Fitting a minibinder to a DegV family protein

The surface covered by this 65-residue helical minibinder lay across two helices of a DegV family protein from Veillonellaceae and the strand between them. It offered aromatic and aliphatic side chains, bordered by charged residues and loops.

Target sequence: MIHFLLDSTSAIPESYLEQHENVHVVPLTISINQEYIPESDVTIEKVIECSERDKKTVPTSQPSTGDFLQAFSNVPEEDPVIVLCLTSAVSGTYNGAVLAARQSGRKNICVLDSRTTAIGMLQLLEDGIELAQSNLAFDEVCKKLFDLTFHMRTEFTVDTLDYLYRGGRIGKAASLIGGILKIRPVIYLNPNNEVDVLAKVRTEKKAIASMVKYLEENSPCKRIGVVHIENEEGGKSLQAKLQELYPENEVTLTTGTPVLASYLGPGLLGIIFESAK

Starting binder: MEDLLFKLHMALQGYGEGGQDPEELRYYVKKAKDFVKNSDVAEEKKKHLRLVIKIAEDYLEEISQ

Modelled complex:
Amino acid sequence: MIHFLLDSTSAIPESYLEQHENVHVVPLTISINQEYIPESDVTIEKVIECSERDKKTVPTSQPSTGDFLQAFSNVPEEDPVIVLCLTSAVSGTYNGAVLAARQSGRKNICVLDSRTTAIGMLQLLEDGIELAQSNLAFDEVCKKLFDLTFHMRTEFTVDTLDYLYRGGRIGKAASLIGGILKIRPVIYLNPNNEVDVLAKVRTEKKAIASMVKYLEENSPCKRIGVVHIENEEGGKSLQAKLQELYPENEVTLTTGTPVLASYLGPGLLGIIFESAK
Amino acid sequence: MEDLLFKLHMALQGYGEGGQDPEELRYYVKKAKDFVKNSDVAEEKKKHLRLVIKIAEDYLEEISQ
């Protein structure tokens, strides 16, 4: 049986884990009162409160080597494991998982950089589960899922670049920092898996139009999701818009996690999709 | 290039029966470096391969101390 291990930024619902015995989560942690605790024990509201109060990034940490080794040991040694990590553009989780897999001495662990996060990791998980139900050898499942990571598209607009800047995760969007005019940036993970600028606009409405244009340019899509952080109204509105434009797809809506709130801040609105092209 | 990138990834992780042998990793690093040097594929497309080569080389240097 193939097991899947995802980091906590995937935001996999507890009900999903209850229905899938072969799906596991390894937590990232957040520093609250100088103590690193699992992000599942922290609210987005607390993270934003701390960051705004202190005018500092709330520190996060990738899962430890011990956390990965413990998760591996909980899977029968004969059962192969696929690890899906959030994009290496913003986190060392992928590199840490690779080193933990090698340190484990297990020969049946495949660690993948998902090149996305949040709902996009769940999209890839669903692809992995579908592939695991085939008569494919494990390494062929891994290769096909690896190839699918290059089809992931992640785009979002934020209220401010301050969270990305303070956290050192701004990437090529640093080019926007010297701007005199107030802008509402549209950011994406570019083909090189880097944080980059997709568009420079002045309103959320224009940011959404830019994101929808990018989605359309990469259609058809196998899966489409909307993510938000403290922007439920915007998230629901965008989900409804995309559901009307793409009636063949089930357009999902999810809330980003506390770790992602530390990186991106409140007001985030994003589209994460899997291009079929 | 995606096949080569995948094989280098798997070698870096120690996947498979021979995966703990650093010679397998050295082999795929060499093939990947030759591809980067000799291929007509656009430099932007090679960027991911260079990143994984760098990680692999750092690992190999570390264990050769």

The binder's first helix lay along the target's Val98, Cys110 and Phe146, the following loop reached target Lys107 and Phe138, and the third helix met target Arg102 and Asn192. All structures and outcomes here were computed, with each change in binding judged by how a structure prediction model rated the interface. Every candidate was made from the working design, the best binder up to that point, and compared with it.

The first candidate, proline in place of Ala42, was predicted to be neutral. Neither residue made steady contact with the target from this binder loop, and the swap was not kept.

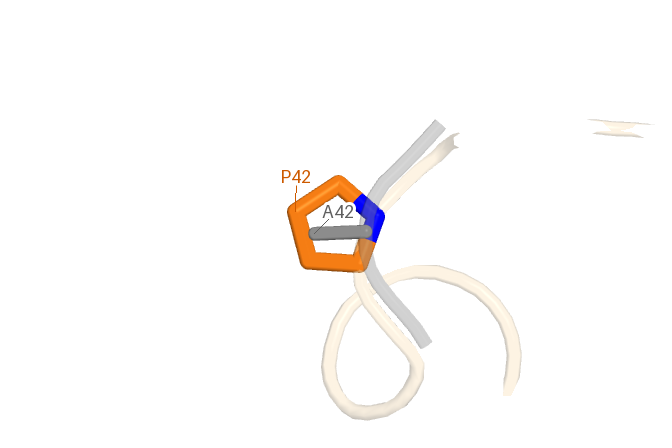
Proline in place of Ala42, with the old side chain gray and the new one orange; target residues, blue in the close-ups, are too distant to appear here. Dashes in these pictures mark polar contacts in a single prediction; only those that persist from model to model count as bonds in the text.

Phenylalanine in place of His9 was strongly favored by the calculation. From the first helix, histidine had hydrogen-bonded to the target's Tyr94 and rested against Tyr94 and Phe146. Phenylalanine kept Phe146 and reached target Leu112, suggesting that this greasy spot suited a nonpolar ring. Elsewhere, binder Leu25 gained contact with target Arg102, and binder Glu44 with target Phe150. This became the working design.

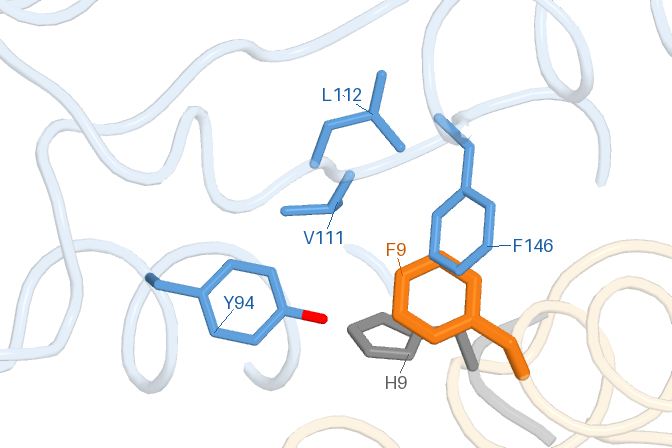
Phenylalanine in place of His9, with target Tyr94, Val111, Leu112 and Phe146.

Phenylalanine in place of His48 was predicted to be severely damaging. In the working design, this third-helix histidine sat against the target's Tyr94, Asp113, Phe146 and Phe150, of which the new ring retained only Phe150. A site containing an aspartate may have preferred a smaller, polar ring. Histidine stayed.

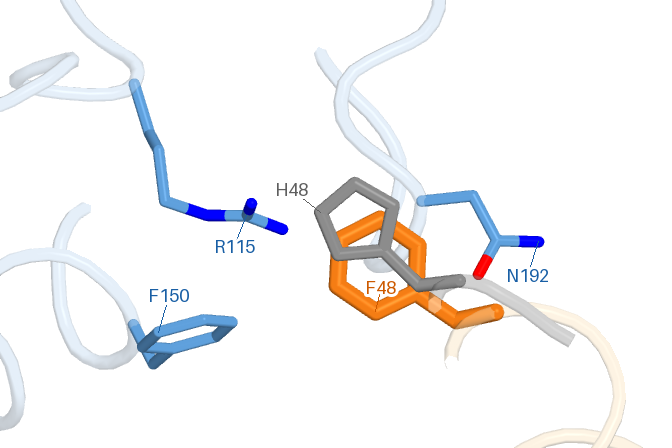
Phenylalanine in place of His48, the old binder laid onto the new pose, with target Arg115, Phe150 and Asn192.

The next candidate combined proline in place of Glu44 with tyrosine in place of Lys45, and was predicted to be beneficial. Proline lay against the target's Phe150 and Pro191, as glutamate had, while tyrosine kept lysine's contact with Phe150 and added a hydrogen bond to target Asp147. Proline often suits the start of a helix, as here, and brings no charge to nonpolar neighbors, but this comparison could not divide the credit. Both swaps were carried forward.

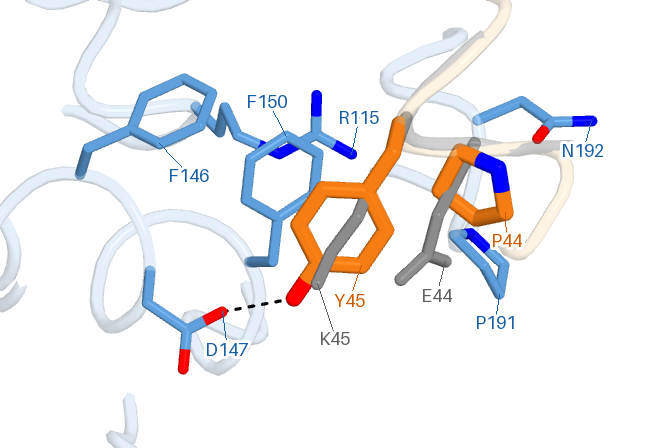
Proline in place of Glu44 and tyrosine in place of Lys45, with target Phe146, Asp147, Phe150 and Pro191.

With leucine in place of Ala11, the predicted binding was essentially unchanged. Both first-helix residues only grazed the target's Arg102, so the added bulk apparently found nothing to fill. Alanine remained.

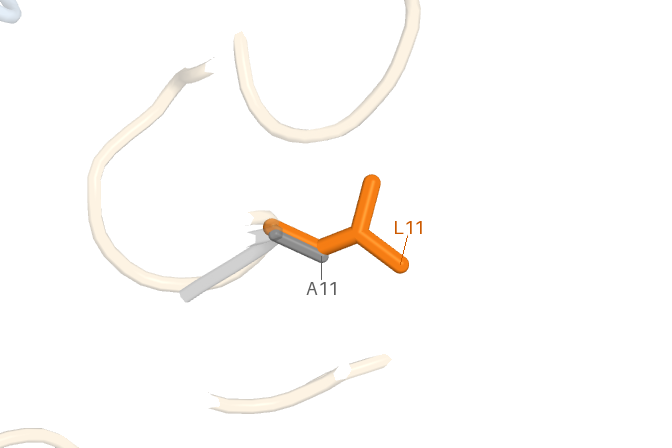
Leucine in place of Ala11, with no target residue near enough to draw.

Phenylalanine in place of Tyr15, together with methionine in place of Glu17, was predicted to be tolerated. In the loop after the first helix, tyrosine had lain against the target's Lys107, Asn108, Ile109, Phe138 and Asp139, hydrogen-bonding to the aspartate. Phenylalanine held on to Asn108, Ile109 and Phe138, while methionine gave up glutamate's salt bridge to Lys107. Those polar links seemed dispensable, but with no gain the pair was set aside.

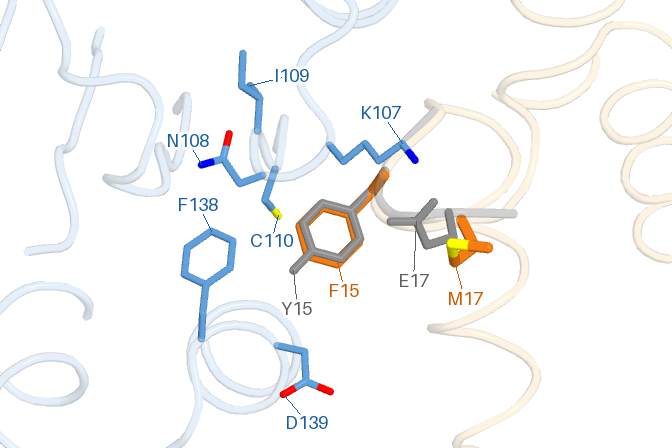
Phenylalanine in place of Tyr15 and methionine in place of Glu17, with target Lys107, Asn108, Ile109, Phe138 and Asp139.

Glutamine in place of Glu17 came out level by the score. The salt bridge to the target's Lys107 became a hydrogen bond, suggesting that a negative charge was optional here. The working design kept its glutamate.

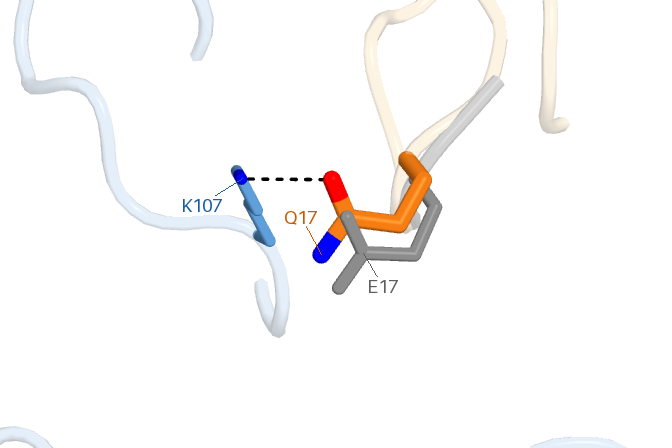
Glutamine in place of Glu17, with target Lys107.

Lysine in place of Tyr45, which restored the starting residue, was predicted to be neutral. Lysine still leaned on the target's Phe150 and replaced the hydrogen bond to Asp147 with a salt bridge. Since either side chain served, Pro44 was the likelier source of the earlier paired gain. Tyr45 stayed.

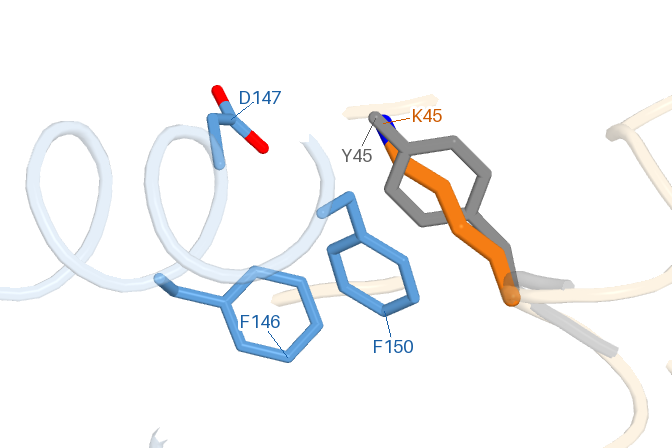
Lysine in place of Tyr45, with target Phe146, Asp147 and Phe150.

The calculation neither favored nor disfavored proline in place of Gly19. This loop position hydrogen-bonded to the target's Arg102 through its backbone, and the bond survived the stiffer residue. The swap was not adopted.

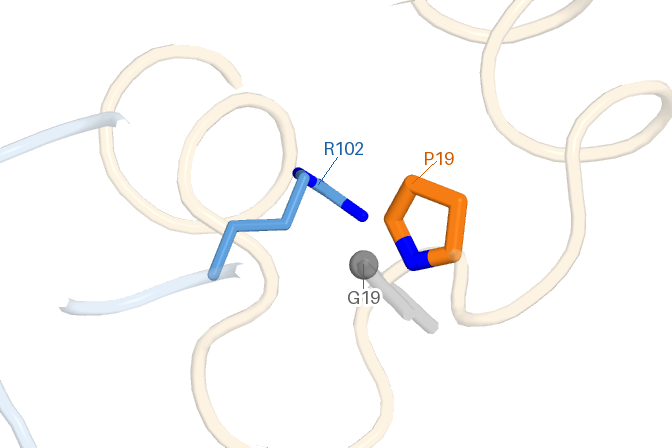
Proline in place of Gly19, with target Arg102.

Tyrosine in place of Phe9 was inferior by the score. The ring still met the target's Phe146 but lost Leu112, and binder Gln13 lost a hydrogen bond to target Tyr94. Like the original histidine, tyrosine brought a polar group to a spot that apparently preferred plain hydrocarbon. Phenylalanine was retained.

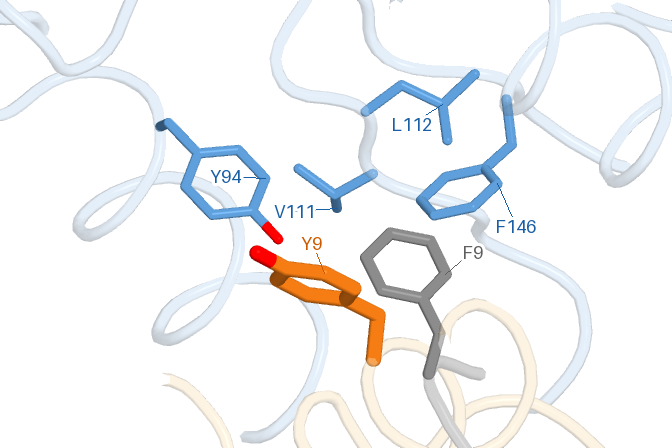
Tyrosine in place of Phe9, with target Tyr94, Val111, Leu112 and Phe146.

Histidine in place of Tyr15 was predicted to be tolerated. The smaller ring kept contact with the target's Asn108 and Phe138, preserved the hydrogen bond to Asp139, and formed another to the backbone of Lys107. This partly polar site seemed to accept several kinds of ring, and the working design stood.

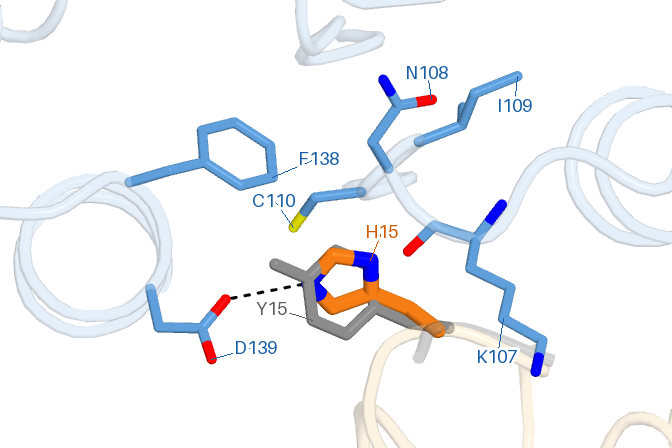
Histidine in place of Tyr15, with target Lys107, Asn108, Phe138 and Asp139.

Arginine in place of Glu43 and phenylalanine in place of Tyr59 were together predicted to be deleterious. At opposite ends of the third helix, position 43 only brushed the target's Asn192 with either residue, while position 59 kept target Arg102 but lost Leu99. Binder Leu25 also slipped off Arg102. The missing hydroxyl or the reversed charge could have been responsible, and both swaps were dropped.

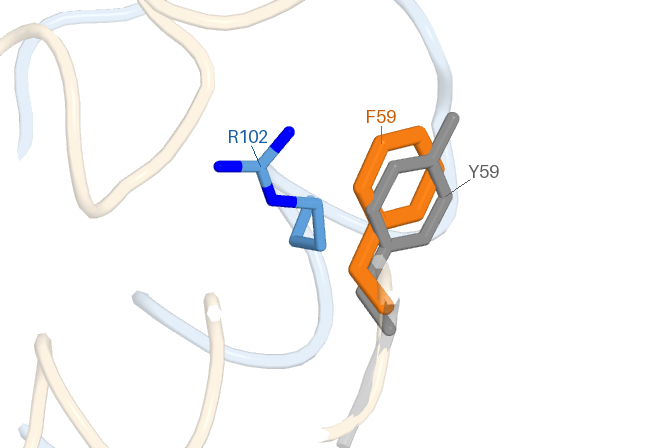
Phenylalanine in place of Tyr59, the old binder laid onto the new pose, with target Arg102.

Glycine in place of Leu25, paired with alanine in place of Ile55, was heavily disfavored by the calculation. Leucine, on the second helix, had rested against the target's Arg102, and isoleucine, on the third, had covered target Tyr94, Asn95, Val98 and Leu99. The small replacements gave up nearly all of this, and binder Leu51 and Val52 lost Tyr94 as well. Lost nonpolar packing was a plausible cause, though glycine may also have weakened its helix. Neither swap was kept.

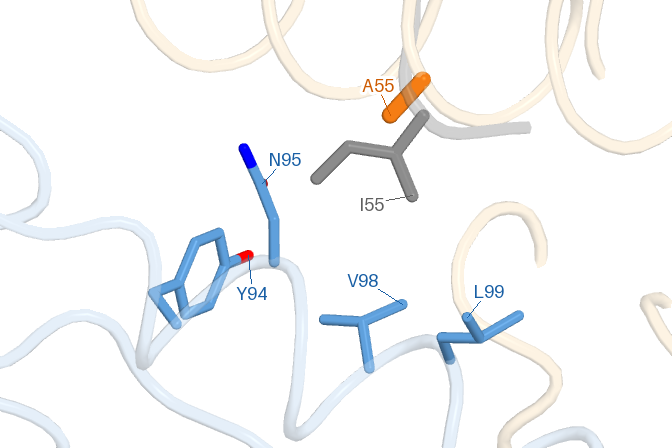
Alanine in place of Ile55, with target Tyr94, Asn95, Val98 and Leu99.

Alanine in place of Gln13 was predicted to be advantageous. From the end of the first helix, glutamine had pressed against the target's Val98 and Val111 and hydrogen-bonded to Tyr94 and the Val111 backbone. Alanine scarcely reached them, but binder Tyr15 gained target Cys110, and binder Ala11 and Gln20 gained hydrogen bonds to target Arg102 and the Ala101 backbone, respectively. Removing a long polar side chain may have let the neighboring loop settle. This became the working design.

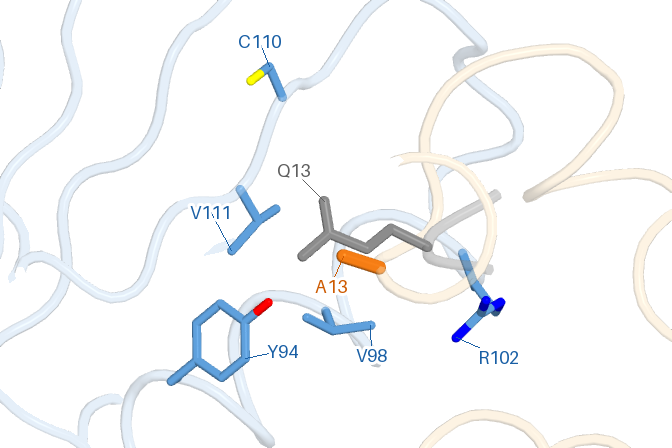
Alanine in place of Gln13, with target Tyr94, Val98, Arg102, Cys110 and Val111.

Lysine in place of both Tyr15 and Glu17 was far inferior by the score. The model could not place this binder with confidence, leaving no new contacts to interpret. The swaps removed the ring beside the target's Phe138 and the salt bridge to its Lys107, and the added positive charges may have been repelled by that lysine. The candidate was discarded.

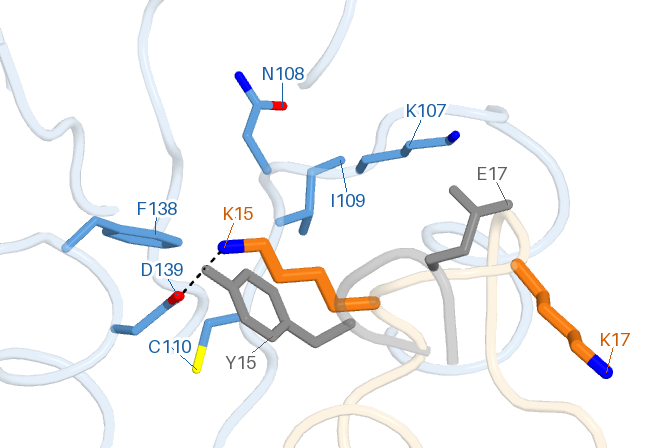
Lysine in place of Tyr15 and Glu17, with target Lys107, Asn108, Phe138 and Asp139.

Glutamate in place of Gly14 was predicted to be highly damaging. Glycine had sat at the start of the loop, just within reach of the target's Val98, Arg102, Arg106 and Ile109. The variant had no reliable modelled position, so the cause was uncertain, but the turn may have needed glycine's small size or backbone freedom despite the inviting arginines nearby. Glycine stayed.

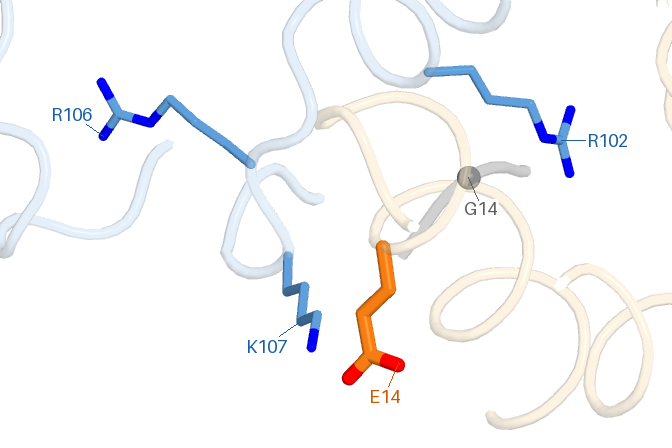
Glutamate in place of Gly14, the variant laid onto the earlier design's pose, with target Arg102, Arg106 and Lys107.

Serine in place of Tyr15 with asparagine in place of Gly16 was disfavored by the calculation. Serine touched the target's Ala101 and hydrogen-bonded to the backbone at Arg106 and Ile109, but abandoned tyrosine's site by Phe138 and Asp139. Asparagine lost glycine's backbone hydrogen bond to target Lys107. The new bonds apparently did not compensate, though the blame could not be assigned to either swap alone, and neither was carried forward.

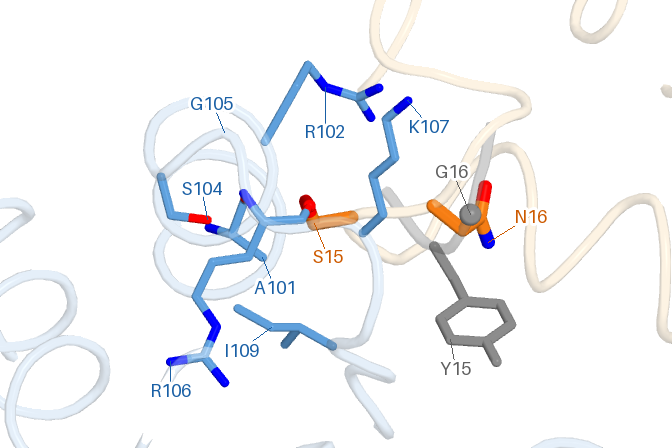
Serine in place of Tyr15 and asparagine in place of Gly16, with target Ala101, Arg106, Lys107 and Ile109.

The best design overall carried phenylalanine in place of His9, alanine in place of Gln13, proline in place of Glu44 and tyrosine in place of Lys45. It was far superior to the starting binder by the score, and its interface was predicted with confidence.

Final binder: MEDLLFKLFMALAGYGEGGQDPEELRYYVKKAKDFVKNSDVAEPYKKHLRLVIKIAEDYLEEISQ

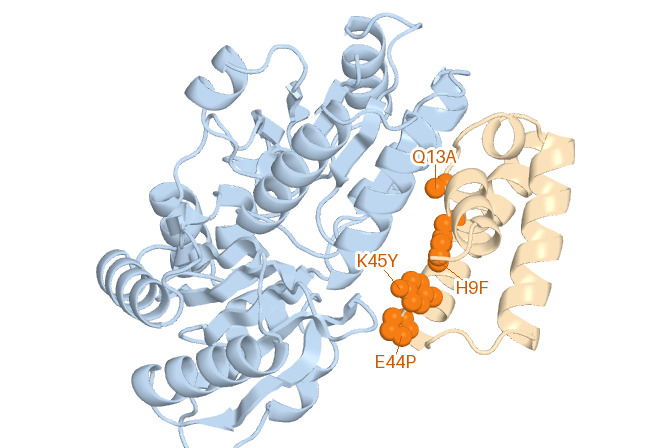
The whole final complex, with the target pale blue, the binder pale orange and side chains that differ from the start as orange spheres.

For this target, the predictions favored a nonpolar ring at binder position 9 against target Phe146, a small residue at 13, and histidine at 48 beside target Tyr94 and Phe146. Proline appeared to suit position 44 against target Phe150 and Pro191, with either tyrosine or lysine at 45. Paired swaps also argued for keeping bulky side chains at binder Ile55, over target Tyr94 and Val98, and at binder Leu25 and Tyr59, against target Arg102.

In the binder's loop, the predictions favored glycine at 14 and, less certainly, at 16, with a ring at 15 toward target Phe138. Positions 11, 19 and 42 accepted the swaps tried, as did 17 with uncharged replacements. The calculations advised against polar rings at 9, phenylalanine at 48, glutamate at 14, shrinking 25 and 55 together, and paired lysines facing the target's Lys107.